Student: An arginine on one helix of my target, a cytidylate kinase-like family protein from a Bacteroidales bacterium, stands out among the residues facing a three-helix minibinder.

The target: MNDTNQKFIVNIGRQIGSGGLEIGRKLSELLQVDFYDKALLKMAAKESGLDSSYFEKADETPTDRLSFALFSNPLNISSRKVLDKDELFKMQSNVIREVARKKSCVIVGRTSDYILRDFPNSFNFFIHAPYEERLKWLVQKEKISERRAAHMIHKIDRQREHYYNYYTNKKWGLSASYHLSIDSSILGFEGTALLFKSFIEQTLLHKVK

The starting binder: SKEKRIIKRLLKKIVRIMEESKGGISLDYVQYLYSMYLEKNGGDIVKALRETAKTVRKDLKKMQ

Here is the predicted structure of the unmutated complex.
Amino acid sequence: MNDTNQKFIVNIGRQIGSGGLEIGRKLSELLQVDFYDKALLKMAAKESGLDSSYFEKADETPTDRLSFALFSNPLNISSRKVLDKDELFKMQSNVIREVARKKSCVIVGRTSDYILRDFPNSFNFFIHAPYEERLKWLVQKEKISERRAAHMIHKIDRQREHYYNYYTNKKWGLSASYHLSIDSSILGFEGTALLFKSFIEQTLLHKVK
Amino acid sequence: SKEKRIIKRLLKKIVRIMEESKGGISLDYVQYLYSMYLEKNGGDIVKALRETAKTVRKDLKKMQ
């Protein structure tokens, strides 16, 4: 059931290799809503006019997108950033609020569940999977050794955990922090997306009555 | 300014490699490499980007 009269927001946290981006993208297609990840938020800020001083006429070259993706992570240990750490978080939070205010959408990462905690009809999901499944997927997808994939899992999940915990004072991945937390290896990426769609639709139906 | 020009050149190099891979070298992977090399090099952005570029170039050759 696609109820276009009710605006809603889907916030997805995830372990790396659990299919978070793939499931989020599939879900946005099933619901016919916009999809945002960390790279696309820069483009959304430019289109909305937010913080135009940070997004001058520099346009949307692939180099600018990479630069934004690499240098907008507030928890990098490097002190060489375009903005200070708290200003970067504030800017990203404003962009997330702006895109969520306009239309229904799916947002992956960036602590959007916390940023949007007071928005009506917000759905907070967390996607995890067994380590062995995530390892195999990364080896196949990124075409890297098991040793490199294992290191990637450790580093990326730690970074996501530190980012979330630091800005929210909550515990990343704790099931009680989410409306639905699921192992994506059970139903696969498409099945997980369908389950999320069903959860959203049933919730919105109950709110009508 | 000189450092900014070097950084821009390195980012362009990495982007070209990512485009040549036709999706085989993902943004998540590049971010992972940069973050790892940044830590290894004590926060030196230029060194981290150079190592990232070298690694993804090697990875691209393995895909071909």

Tutor: That is the target's Arg148. Every structure and effect on binding here is computed, not measured. Swaps are always in the binder, and the partners they touch belong to the target.

Student: Binder Gln31, in helix 2, rests on Leu70, while Thr55, in helix 3, grazes Arg148. Do Q31E and T55E push predicted affinity up or down?

Tutor: Up, giving a new running best. Glu31 keeps Leu70 and forms a salt bridge with Lys38, while Glu55 forms one with Arg148. Matching positive charges probably helps, though neither swap can claim the credit alone.

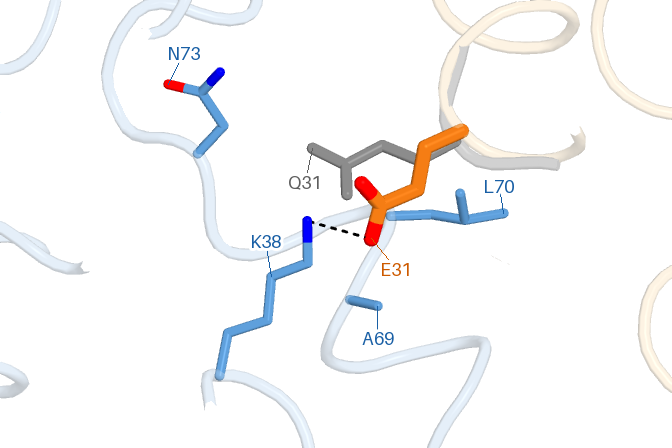
Q31E near target Lys38, Ala69, Leu70 and Asn73, with the old side chain gray, the new one orange and target residues blue. The close-ups each come from a single predicted structure, whose polar contacts are dashed; the text counts only contacts that most of the models share.

Student: In helix 2, Leu27 touches Ala69 and Glu39 pairs with Lys155. Does binding get worse or better with L27A and E39R?

Tutor: Worse, the prediction says, so both are dropped. The binder cannot be placed reliably, leaving no contacts to read. A smaller hydrophobic side chain or repulsion from Lys155 could be responsible.

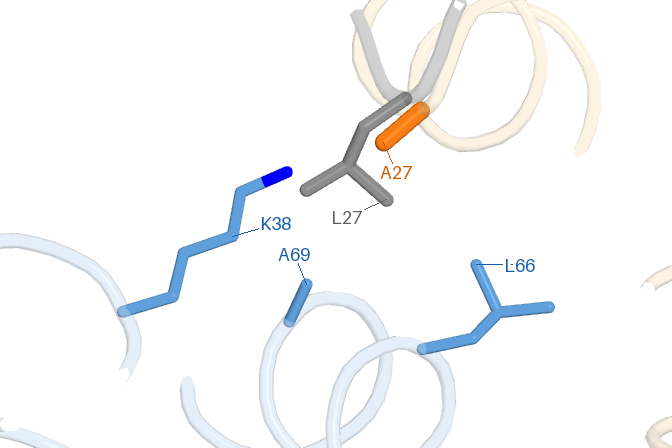
L27A near target Lys38, Leu66 and Ala69.

Student: Met36, in helix 2, lies against His151 and Lys155; Leu49, in helix 3, brushes Leu70 and Phe71. How would you categorise M36K with L49F?

Tutor: Affinity-neutral as modelled, and not kept. Phe49 settles against Leu70 and Phe71, but binder Ile7 and Tyr34 lose Phe71. Lys36 keeps the methionine's partners while bringing positive charge near Arg148. Gains and losses may cancel.

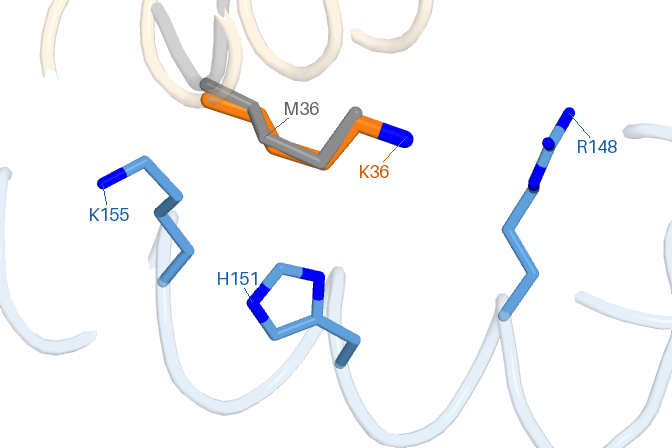
M36K near target Arg148, His151 and Lys155.

Student: Leu11, in helix 1, contacts Thr63, Leu66, Ser67 and Phe71. Would L11E be an upgrade?

Tutor: Yes, a predicted upgrade, and the new running best. The binder shifts, and Glu11 retains only Ser67. Lost contacts hardly explain a gain, but a polar side chain may favor a better overall placement.

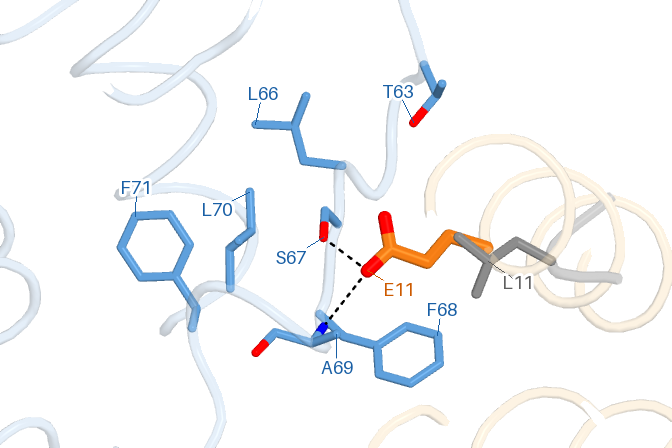
L11E beside target residues including Thr63, Leu66, Ser67 and Phe71.

Student: Now Glu11 touches Ser67, and Met36 still meets His151 and Lys155. Which way do E11L and M36Q push affinity?

Tutor: Far down in the prediction, so the running best stands. The binder moves again and Leu11 regains Leu66 and Phe71, but Gln36 loses His151, and binder Glu39 loses its salt bridge to Lys155. Undoing the previous gain probably contributes, and the glutamine may add to the damage.

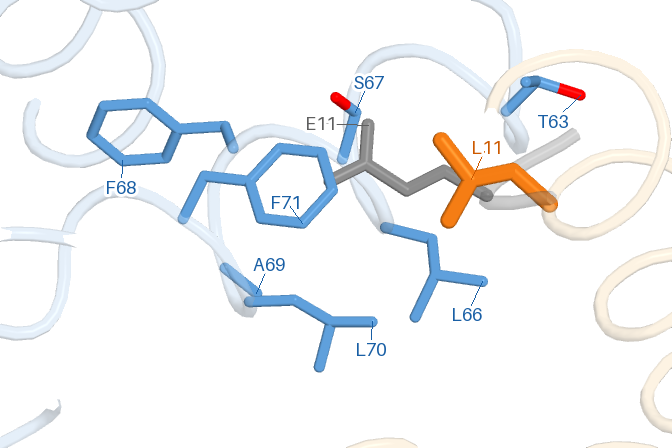
E11L beside target residues including Thr63, Leu66, Ser67 and Phe71.

Student: Asp59, in helix 3, has no lasting partner. Is binding worse or better with D59S?

Tutor: Better, most likely, by the prediction, and it becomes the running best. Ser59 has no lasting partner at this stage either, but the binder shifts, bringing its Val15 onto Ser67 and its Met18 and Leu27 onto Leu70. The benefit looks indirect, perhaps from shedding a negative charge.

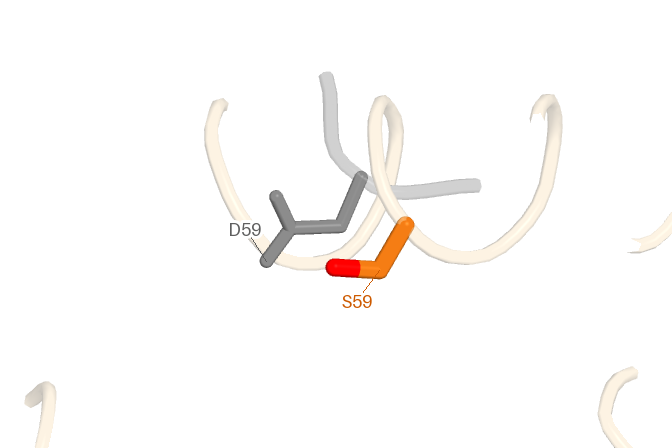
D59S, with no target residue near enough to be drawn.

Student: Loop residue Gly24 skims Lys141 and Glu142. Tyr29, in helix 2, contacts Glu142, Ile144 and Met152 and hydrogen-bonds to Arg148. Val56, in helix 3, has no steady partner. Categorise G24N, Y29L and V56L together.

Tutor: Affinity-enhancing as computed, so all three join the running best. Asn24 makes a backbone hydrogen bond to Lys141, and Leu56 stays out of contact. Leu29 gives up the Arg148 bond but keeps the other partners, suggesting that hydrophobic bulk suffices there. The individual contributions are unresolved.

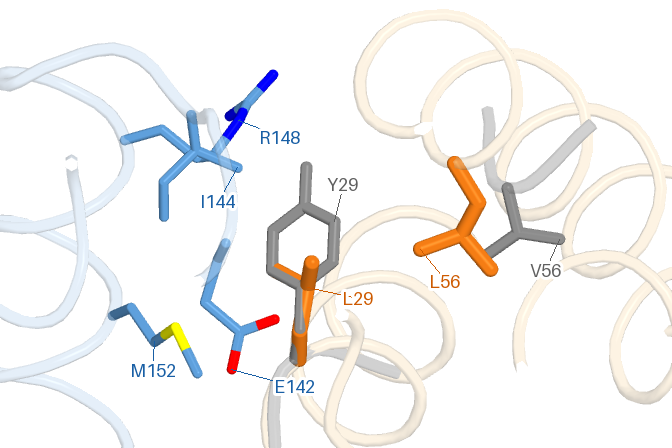
Y29L and V56L, with target Glu142, Ile144, Arg148 and Met152.

Student: Asn24 has that Lys141 bond, its loop neighbor Ile25 grazes Glu142, and Tyr34, in helix 2, leans on Leu70 and Asn76. Suppose someone swaps in N24Y, I25M and Y34R. An upgrade?

Tutor: No, a predicted downgrade, and none is kept. Tyr24 loses the backbone bond, Met25 still only grazes Glu142, and Arg34 hardly reaches Leu70 and Phe71. The loop may be disturbed, or arginine may be a poor substitute for a ring on that hydrophobic patch.

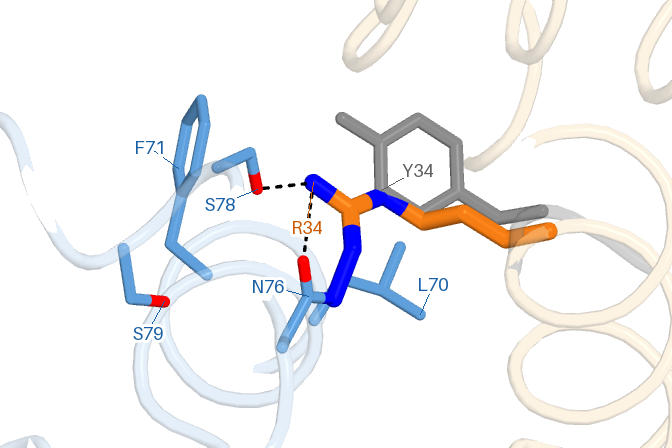
Y34R near target Leu70, Phe71, Asn76, Ser78 and Ser79.

Student: Met36 now rests against Arg148, and Ile45, in helix 3, against Phe71. Do M36S and I45W send affinity up or down?

Tutor: Sharply down, according to the prediction, so both are discarded. Ser36 only skims His151 and Lys155, and Trp45 leaves Phe71 for a faint touch on Ile77. Serine may be too short, or tryptophan too bulky.

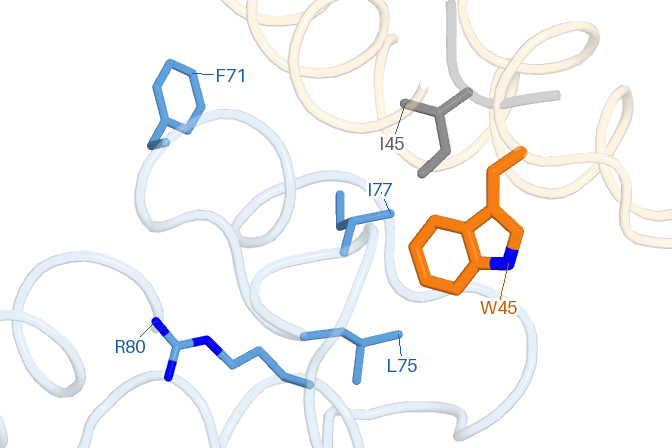
I45W near target Phe71, Leu75, Ile77 and Arg80.

Student: From the same Met36, and with Asn41 in helix 2 lacking a steady partner, is binding worse or better with M36E and N41Y?

Tutor: Better, as modelled, making a new running best. Glu36 forms a salt bridge with Lys155, while Tyr41 stays off the target. Binder Glu31 also gains Asn73, and binder Tyr37 hydrogen-bonds to Arg148. An acid suits these basic surroundings, though its effect isn't isolated.

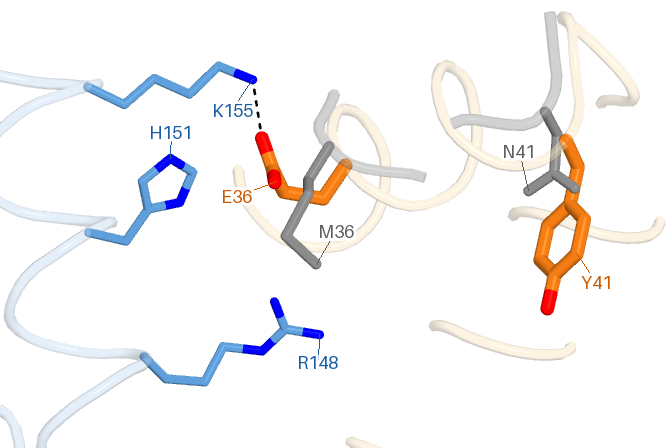
M36E and N41Y, with target Arg148, His151 and Lys155.

Student: Glu19, in helix 1, has no regular partner, Leu27 lightly touches Ala39, Leu66 and Ala69, and Glu31 bonds to Lys38 and Asn73. What category fits E19Q, L27A and E31D?

Tutor: Affinity-reducing in the prediction, so the running best stays. Gln19 and Ala27 make no lasting contact. Asp31 holds Lys38 and meets Ala69 but loses Asn73, perhaps for lack of reach. Both variants containing L27A fare worse, which casts suspicion on it without proof.

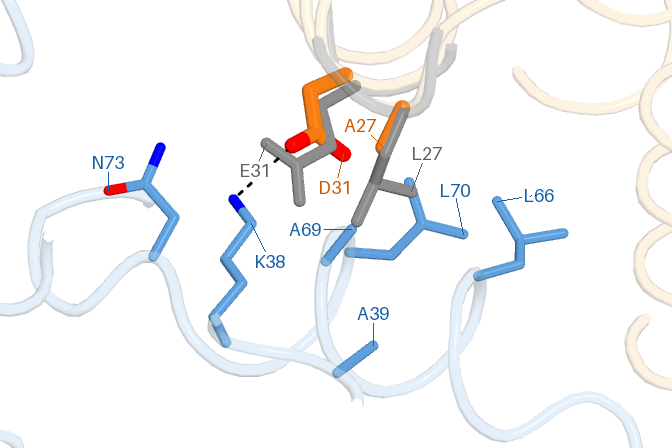
E31D and L27A near target residues including Lys38, Leu66, Ala69 and Asn73.

Student: Glu36 pairs with Lys155, which Glu39 now only brushes. Would E36D with E39Y be an upgrade?

Tutor: No, more of a wash in the prediction, and not carried forward. Asp36 pairs with Arg148 instead, and Tyr39 has no steady partner. Either basic neighbor seems able to satisfy an acid at position 36.

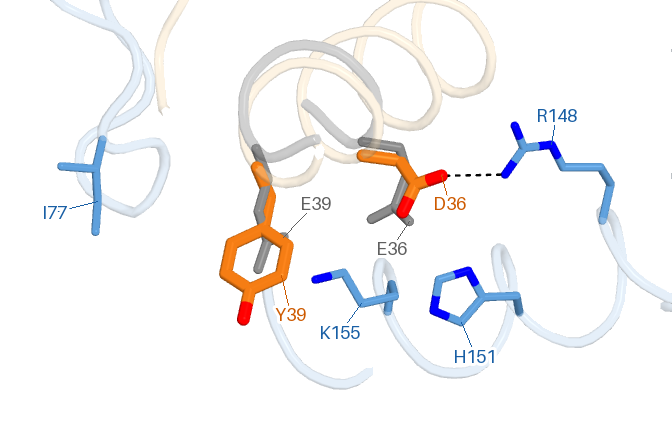
E36D and E39Y, with target Ile77, Arg148, His151 and Lys155.

Student: Tyr34 sits against Asn76. Does Y34F move predicted affinity up or down?

Tutor: Neither direction, it seems, so tyrosine stays. Phe34 touches Leu70, Phe71 and Asn76, while binder Ser35 loses its hydrogen bond to the Leu75 backbone. The tyrosine's hydroxyl appears dispensable.

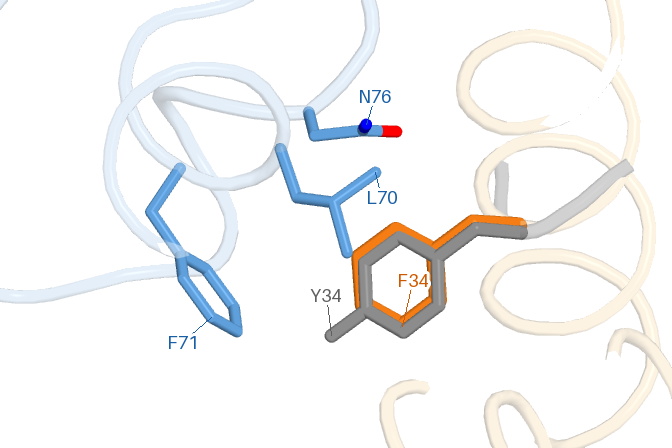
Y34F near target Leu70, Phe71 and Asn76.

Student: In the running best, Tyr34 meets Asn76, and Ser35 both touches and bonds to Leu75. Is binding worse or better with Y34F plus S35A?

Tutor: Most likely neither, as computed, and the pair is left out. Phe34 lies on Leu70 and Phe71, and Ala35 has no steady contact. Since Y34F alone is also neutral, the serine probably adds little, at least beside phenylalanine.

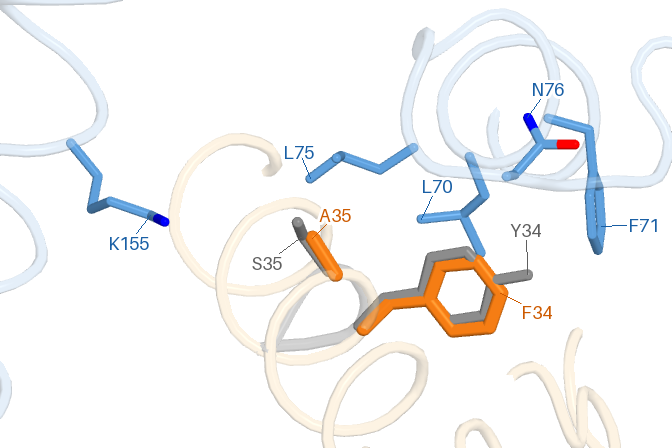
Y34F and S35A, with target Leu70, Phe71, Leu75, Asn76 and Lys155.

Student: Ile25, in the loop, just reaches Glu142. Categorise I25N.

Tutor: Affinity-reducing, by the prediction, so isoleucine remains. Asn25 touches Glu142 just as lightly, and binder Ser35 loses its Leu75 bond. These contacts explain little; isoleucine may help hold the loop in shape.

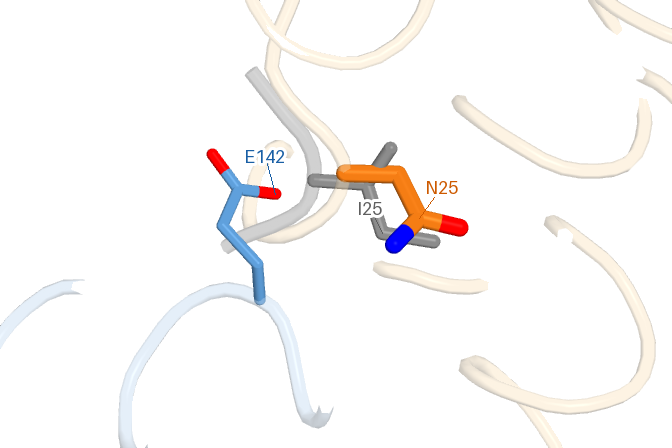
I25N near target Glu142.

Student: Which design comes out best overall?

Tutor: The one combining L11E, G24N, Y29L, Q31E, M36E, N41Y, T55E, V56L and D59S. It is predicted to bind far better than the start, with a confidently modelled interface.

Its sequence: SKEKRIIKRLEKKIVRIMEESKGNISLDLVEYLYSEYLEKYGGDIVKALRETAKELRKSLKKMQ

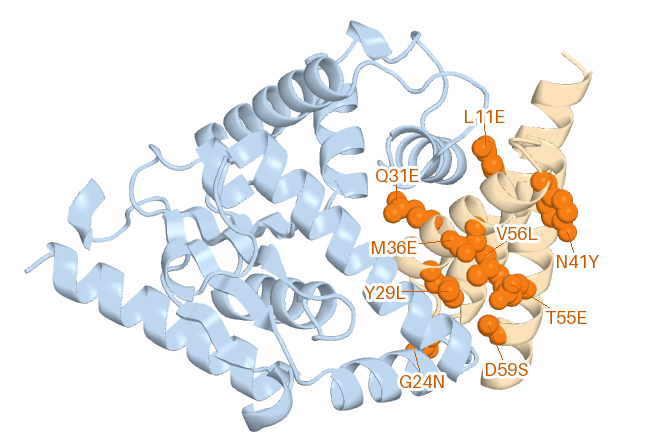
The whole final complex, with the target pale blue, the binder pale orange and side chains that differ from the start as orange spheres.

Student: So what does this target want from a binder?

Tutor: The predictions favor acids facing its basic residues: binder Glu31 at Lys38, Glu36 at Lys155, Glu55 at Arg148 and the unchanged Asp28 at Arg160. Helix 2 carries much of the interface, with Leu29 against Ile144 and Met152, Tyr32 among Arg148, His151, Met152 and Lys155, and either tyrosine or phenylalanine at position 34.

The binder's loop, through Gly23, Asn24 and Ser26, hydrogen-bonds to target Lys141 and Glu142, and a small, uncharged Ser59 ends up bonding to the backbone of Glu142 and Lys143. At binder position 11, glutamate facing Ser67 is preferred to leucine.

The predictions argue against asparagine at binder position 25. More tentatively, since these swaps come in groups, they disfavor alanine at 27, glutamine or serine at 36, arginine at 34 or 39, and tryptophan at 45.